The starting design is a 68-residue helical minibinder against the bacterial nucleoid-associated protein SAMN02745716_0415.

Target sequence: MKKGARQTNLGDLMKQAQRLQADVAKAQEELRVATVEASAGGGMVKAVVSGDLELRELKIDPRAIDPEDAELLAEMVMAAVNEALRGAQELANRKLGAATGGFADLLPGDLRPPGL

Starting binder sequence: SMSIEAAKKEYHRYLTGIYGGIYSIGDFIQKELEADEMSADDQAFLKETKEFKKEVKAKKDKNARLAQ

Modelled complex:
Amino acid sequence: MKKGARQTNLGDLMKQAQRLQADVAKAQEELRVATVEASAGGGMVKAVVSGDLELRELKIDPRAIDPEDAELLAEMVMAAVNEALRGAQELANRKLGAATGGFADLLPGDLRPPGL
Amino acid sequence: SMSIEAAKKEYHRYLTGIYGGIYSIGDFIQKELEADEMSADDQAFLKETKEFKKEVKAKKDKNARLAQ
């Protein structure tokens, strides 16, 4: 039977580190397939961004296309993409924060989530 | 504001920090187990890990030798 608080703590720490790695890997994979959608221009522009921050889809209704005002279309695209990006960053922060939050005492300091 | 490329770089930086923290916990555990007495099971596990890494390295180094 093992004795001493030091050996007991090390065994627990090892198992917790292994679980943390598995939880982070799982969160990372969930973020790869999860998506956030946002729209602009009354729904004429729609952007979909993954939780690991890849632009996956950009839909532009032909009615959003005014050849004499390309700047307006660009503004609508940027609005949709930026909003989807914000939501995706929040999702990533939540998933990775949850995966690491139970082990905050084990990590050197608090790790800063993305979005700064 | 931040571009998608900048956000992706920050995301990967954050992941690298998390994995770095996990590996430093493992490194700390390894050093503490070597500095203190530990269970025979724990010692055997860590020894097998070390020997596996050394065997992989030695196998690669010996690819150039044909003898034996």
């Amino acid at each position: 039977m093992k004795k001493g608080a030091r050996q007991t703590n090390l065994g627990d720490l090892m198992k917790q580190a292994q679980r943390l790695q598995a939880d982070v890997a799982k969160a990372q994979e969930e973020l790869r397939v999860a998506t956030v959608e946002a729209s602009a221009g009354g729904g004429m522009v729609k952007a979909v961004v993954s939780g690991d921050l890849e632009l996956r889809e950009l839909k532009i209704d032909p009615r959003a296309i005014d050849p004499e005002d390309a700047e307006l279309l660009a503004e609508m695209v940027m609005a949709a993409v930026n909003e989807a990006l914000r939501g995706a960053q929040e999702l990533a922060n939540r998933k990775l924060g949850a995966a690491t939050g139970g082990f905050a005492d084990l990590l050197p300091g608090d790790l800063r989530p993305p979005g700064l | 504001s931040m571009s998608i490329e900048a956000a992706k770089k920050e995301y990967h930086r954050y992941l690298t920090g998390i994995y770095g923290g996990i590996y430093s916990i493992g490194d700390f555990i390894q050093k503490e187990l070597e500095a203190d007495e530990m269970s025979a099971d724990d010692q055997a596990f860590l020894k097998e890990t070390k020997e596996f890494k050394k065997e992989v390295k030695a196998k690669k180094d010996k690819n150039a030798r044909l003898a034996q």

All structures and binding effects described here are predicted, and none has been measured. The binder's first helix lays a mostly hydrophobic face along the target. At one end, binder Ile4 and Lys8 meet target Leu85 and Glu54, respectively. Binder Tyr11, Tyr14 and Leu15 gather around target Leu96, and a run of isoleucines leads to the far end, where binder Glu32 and Asp36 pair with target Arg6.

## Design 1: Asp36 and Asp42

Glycine in place of Asp36, with asparagine in place of Asp42, leaves predicted affinity about level. The binder's loop loses its salt bridge to target Arg6, while Asn42, on the second helix, settles against target Met14. A loss and a gain may cancel, and the starting design is kept.

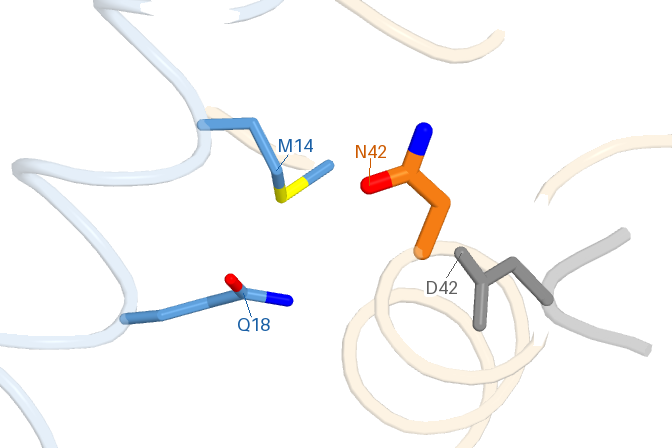
Asparagine (orange) in place of Asp42 (gray) near target Met14 and Gln18 (blue), with the old binder overlaid on the new pose. The close-ups each come from a single predicted structure, whose polar contacts are dashed; the text counts only contacts that most of the models share.

## Design 2: Lys8 and Gly17

With arginine in place of Lys8 and alanine in place of Gly17, the design is expected to be a stronger binder. Arg8 trades the salt bridge with target Glu54 for a hydrogen bond to the backbone of target Asp52. Ala17, like the glycine, only grazes target Leu111, but may steady the first helix. Either mutation could be responsible, and both carry forward.

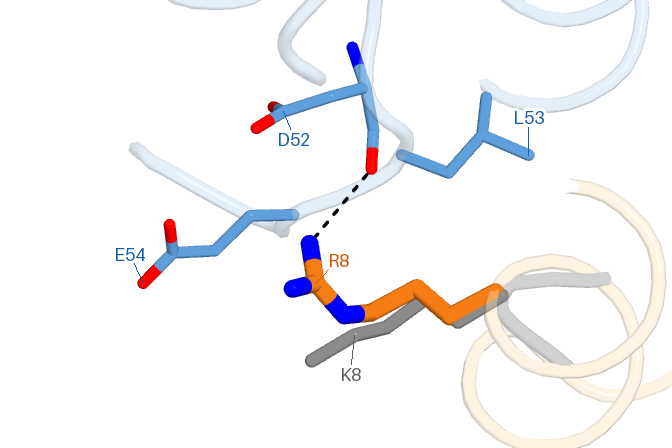
Arginine in place of Lys8, beside target Asp52, Leu53 and Glu54.

## Design 3: Asp42

Asparagine in place of Asp42, now alone, makes predicted affinity rise sharply. The residue leaves target Met14 and Gln18 to hydrogen-bond with Gln7, and binder Phe45 moves from target Ala17 and Gln18 to Leu10 and Gly11. The neutral amide seems to let the second helix sit differently. This becomes the best design so far.

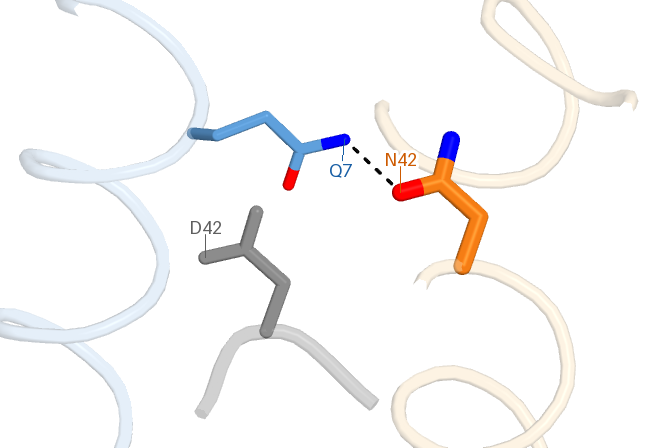
Asparagine in place of Asp42 near target Gln7, with the old binder overlaid on the new pose.

## Design 4: Asp36

Glycine in place of Asp36 is predicted to be very damaging. The aspartate only brushes target Lys3 and Gln7 here, yet without it binder Asn42 and Glu48 lose their hydrogen bonds to target Gln7 and Gln18. In this setting, a more flexible loop may unsettle the second helix. Asp36 stays.

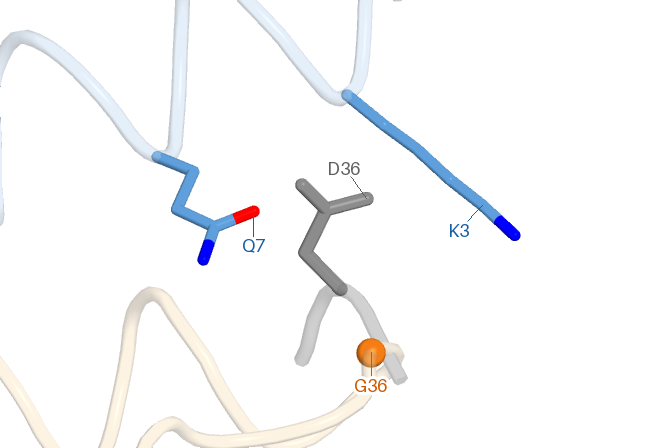
Glycine in place of Asp36, near target Lys3 and Gln7.

## Design 5: Ile4 and Ile22

Phenylalanine in place of Ile4 and valine in place of Ile22 are predicted to be tolerated, without benefit. The ring adds target Glu54 and Val81 to its neighbors, while the shorter valine keeps target Leu20 but loses Gln21. The effects may offset each other, and neither mutation is kept.

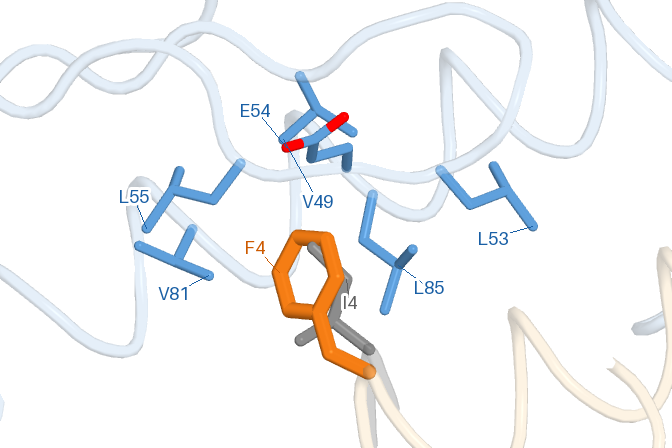
Phenylalanine in place of Ile4, among target Val49, Leu53, Glu54, Leu55, Val81 and Leu85.

## Design 6: Glu10

Tryptophan in place of Glu10 hardly changes predicted affinity. Where glutamate touches target Pro114, the indole spreads over a patch including Gln89, Ala92 and Pro113 and hydrogen-bonds to the backbone of Leu111. Losses elsewhere, including binder Arg8's salt bridge to target Asp52, may cancel that gain. Glu10 remains.

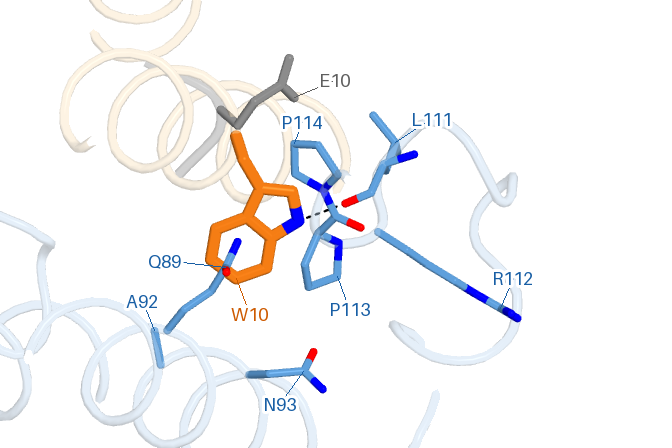
Tryptophan in place of Glu10, with target Gln89, Ala92, Asn93 and Leu111 through Pro114.

## Design 7: Tyr14 and Phe45

With glutamine in place of Tyr14 and leucine in place of Phe45, binding is expected to stay much the same. Gln14 gives up the tyrosine's packing along target Leu111 through Pro114, and Leu45 holds target Leu10 and Met14 but loses Gly11. The contacts do not explain why this costs so little. Neither mutation carries forward.

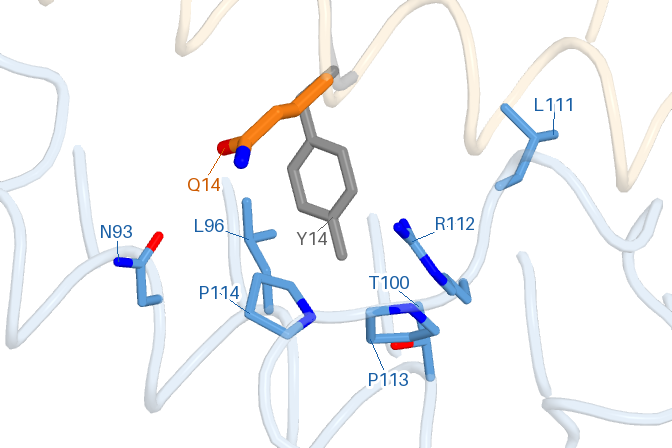
Glutamine in place of Tyr14, near target Asn93, Leu96 and Leu111 through Pro114.

## Design 8: Ile22

Phenylalanine in place of Ile22 is predicted to be advantageous. It keeps target Leu20 and Gln21 and also reaches Val24 and Phe103, plausibly burying more hydrophobic surface along the first helix. This is now the best design so far.

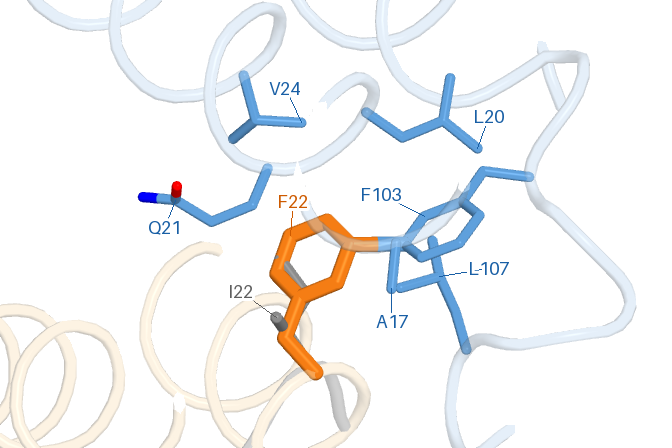
Phenylalanine in place of Ile22, among target Leu20, Gln21, Val24 and Phe103.

## Design 9: Ile4

With tryptophan in place of Ile4, predicted affinity falls steeply. The indole adds target Val49 and Glu54, but farther along the helix binder Tyr11, Tyr19 and Ile25 lose target Leu31, Gln21 and Phe103, respectively. A ring this large may lever the helix out of position, so Ile4 stays.

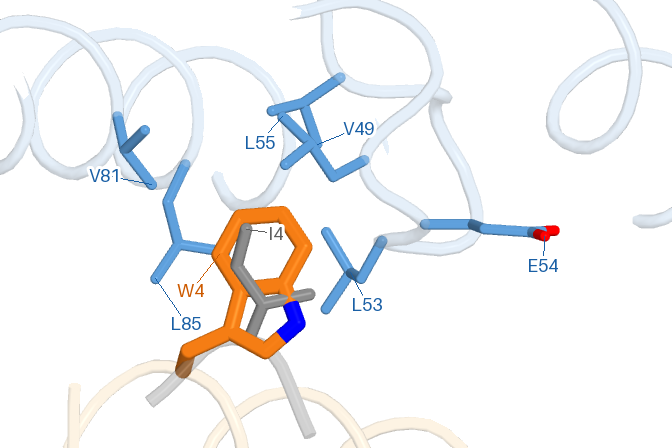
Tryptophan in place of Ile4, beside target Val49, Glu54, Leu55, Val81 and Leu85.

## Design 10: Asp36

Glycine in place of Asp36, now alongside Phe22, is expected to give a much weaker binder. The aspartate makes only glancing contact with target Arg6, and the variant cannot be placed reliably on the target, so the contacts offer no explanation. The mutation is dropped.

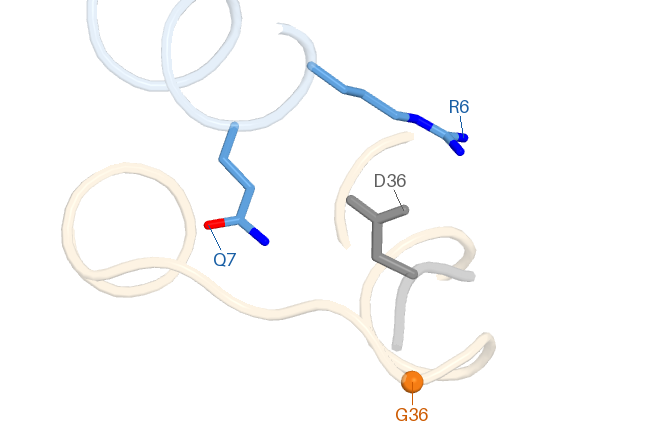
Glycine in place of Asp36 near target Arg6 and Gln7, with the variant overlaid on the earlier pose.

## Design 11: Asp36 and Phe45

Glycine in place of Asp36 together with leucine in place of Phe45 is predicted to be severely damaging. Beforehand Phe45 rests on target Gly11, and afterward the binding arrangement is uncertain. Since glycine alone also does great harm, the leucine need not be at fault. Neither is kept.

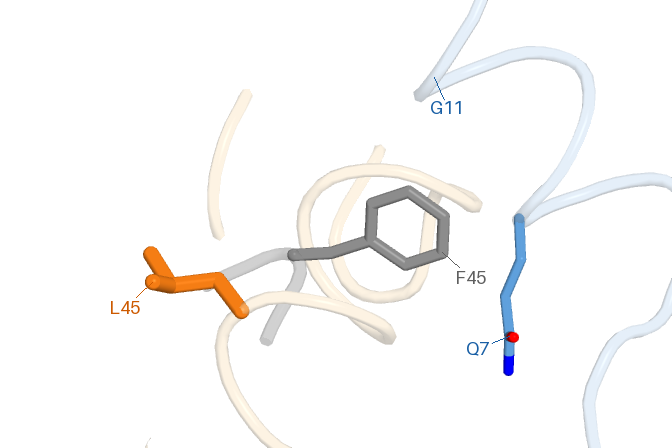
Leucine in place of Phe45 near target Gln7 and Gly11, with the variant overlaid on the earlier pose.

## Design 12: Ala7 and Leu15

Leucine in place of Ala7 and phenylalanine in place of Leu15 bring a large fall in predicted affinity. Ala7 lies just within reach of target Leu53, Leu85 and Gln89, and Leu15 fits against target Gln28 and Leu96. Larger side chains may crowd either site, though no dependable model of the complex shows this. Both are discarded.

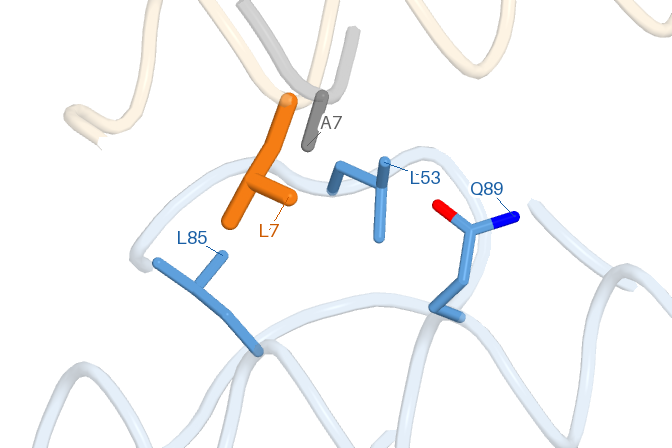
Leucine in place of Ala7, near target Leu53, Leu85 and Gln89.

## Design 13: Phe22 and Ala35

With isoleucine in place of Phe22 and lysine in place of Ala35, predicted affinity rises. Ile22 gives up target Val24 and Phe103, and position 35, at the end of the first helix, has no lasting target contact before or after. The result differs from design 3 only by Lys35, which points to the lysine as the source of the gain, although its contacts do not show why. This becomes the best design so far.

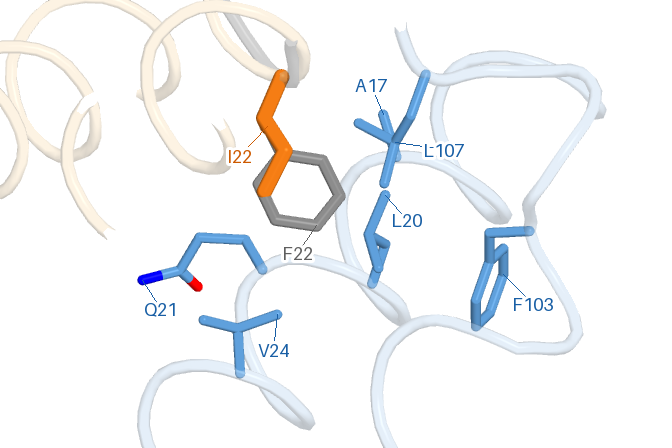
Isoleucine in place of Phe22, with target Leu20, Gln21, Val24 and Phe103.

## Design 14: Phe45

Leucine in place of Phe45 is predicted to be tolerated, with no gain. It loses target Gly11 but still covers Leu10 and Met14, suggesting that a smaller hydrophobic side chain suffices. Phe45 is retained.

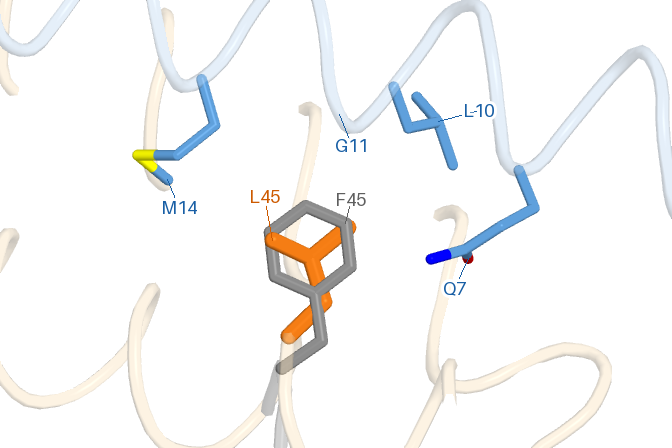
Leucine in place of Phe45, beside target Leu10, Gly11 and Met14.

## Design 15: Asp36 and Phe45

Glycine in place of Asp36 and leucine in place of Phe45, now alongside Lys35, leave predicted affinity essentially unchanged. The salt bridge to target Arg6 disappears, while Leu45 keeps target Leu10, Gly11 and Met14. The cost of glycine apparently depends on the rest of the binder. Neither mutation is adopted.

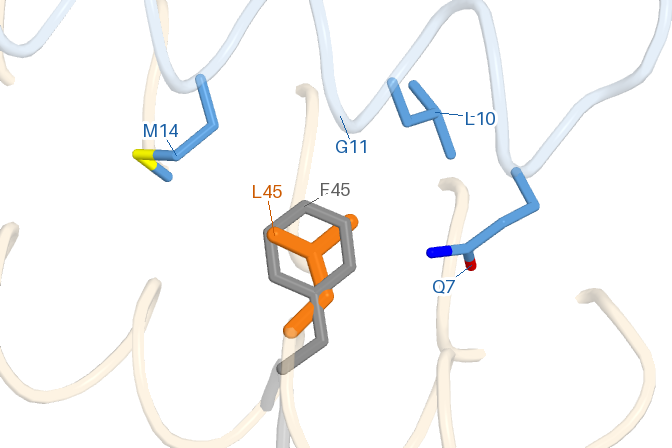
Leucine in place of Phe45, with target Gln7, Leu10, Gly11 and Met14.

## Design 16: Leu15 and Ile18

With tyrosine in place of both Leu15 and Ile18, the design is expected to be a far weaker binder. Leu15 nestles against target Gln28 and Leu96, and Ile18 against target Val24 and Thr100. The variant has no trustworthy placement, perhaps because bulky rings with polar tips fit poorly here. Both mutations are dropped.

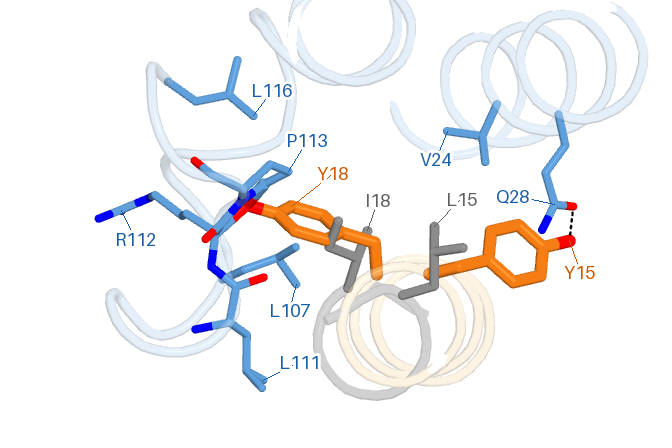
Tyrosines in place of Leu15 and Ile18, near target Val24, Gln28, Leu107 and Leu111.

## The resulting design

Design 13 is the best overall, and is predicted to bind far more strongly than the start. It carries Arg8, Ala17, Lys35 and Asn42, and its interface is modelled with confidence.

Final binder sequence: SMSIEAARKEYHRYLTAIYGGIYSIGDFIQKELEKDEMSADNQAFLKETKEFKKEVKAKKDKNARLAQ

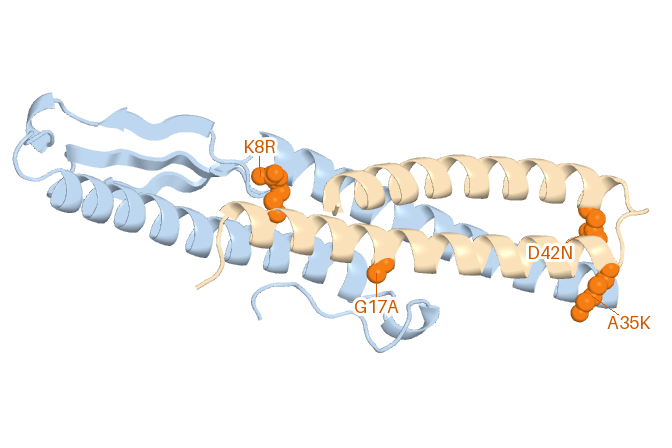
The final complex, with the target pale blue, the binder pale orange and side chains that differ from the start as orange spheres.

The predictions favor a long hydrophobic face on the binder's first helix, built from Ile4, Tyr11, Leu15, Ile18, Tyr19, Ile22, Ile25 and Ile29. Position 22 takes isoleucine or phenylalanine, with phenylalanine ahead when compared alone. On the second helix, they favor asparagine over aspartate at 42, and either phenylalanine or leucine at 45 against target Leu10 and Met14. They also favor Lys35 and the pairing of Arg8 with Ala17.

Extra contact does not guarantee higher predicted affinity. The predictions argue against tryptophan at 4 and against enlarging 15 together with 7 or 18. Aspartate is the safer choice at 36, where glycine is tolerated in some combinations and very costly in others.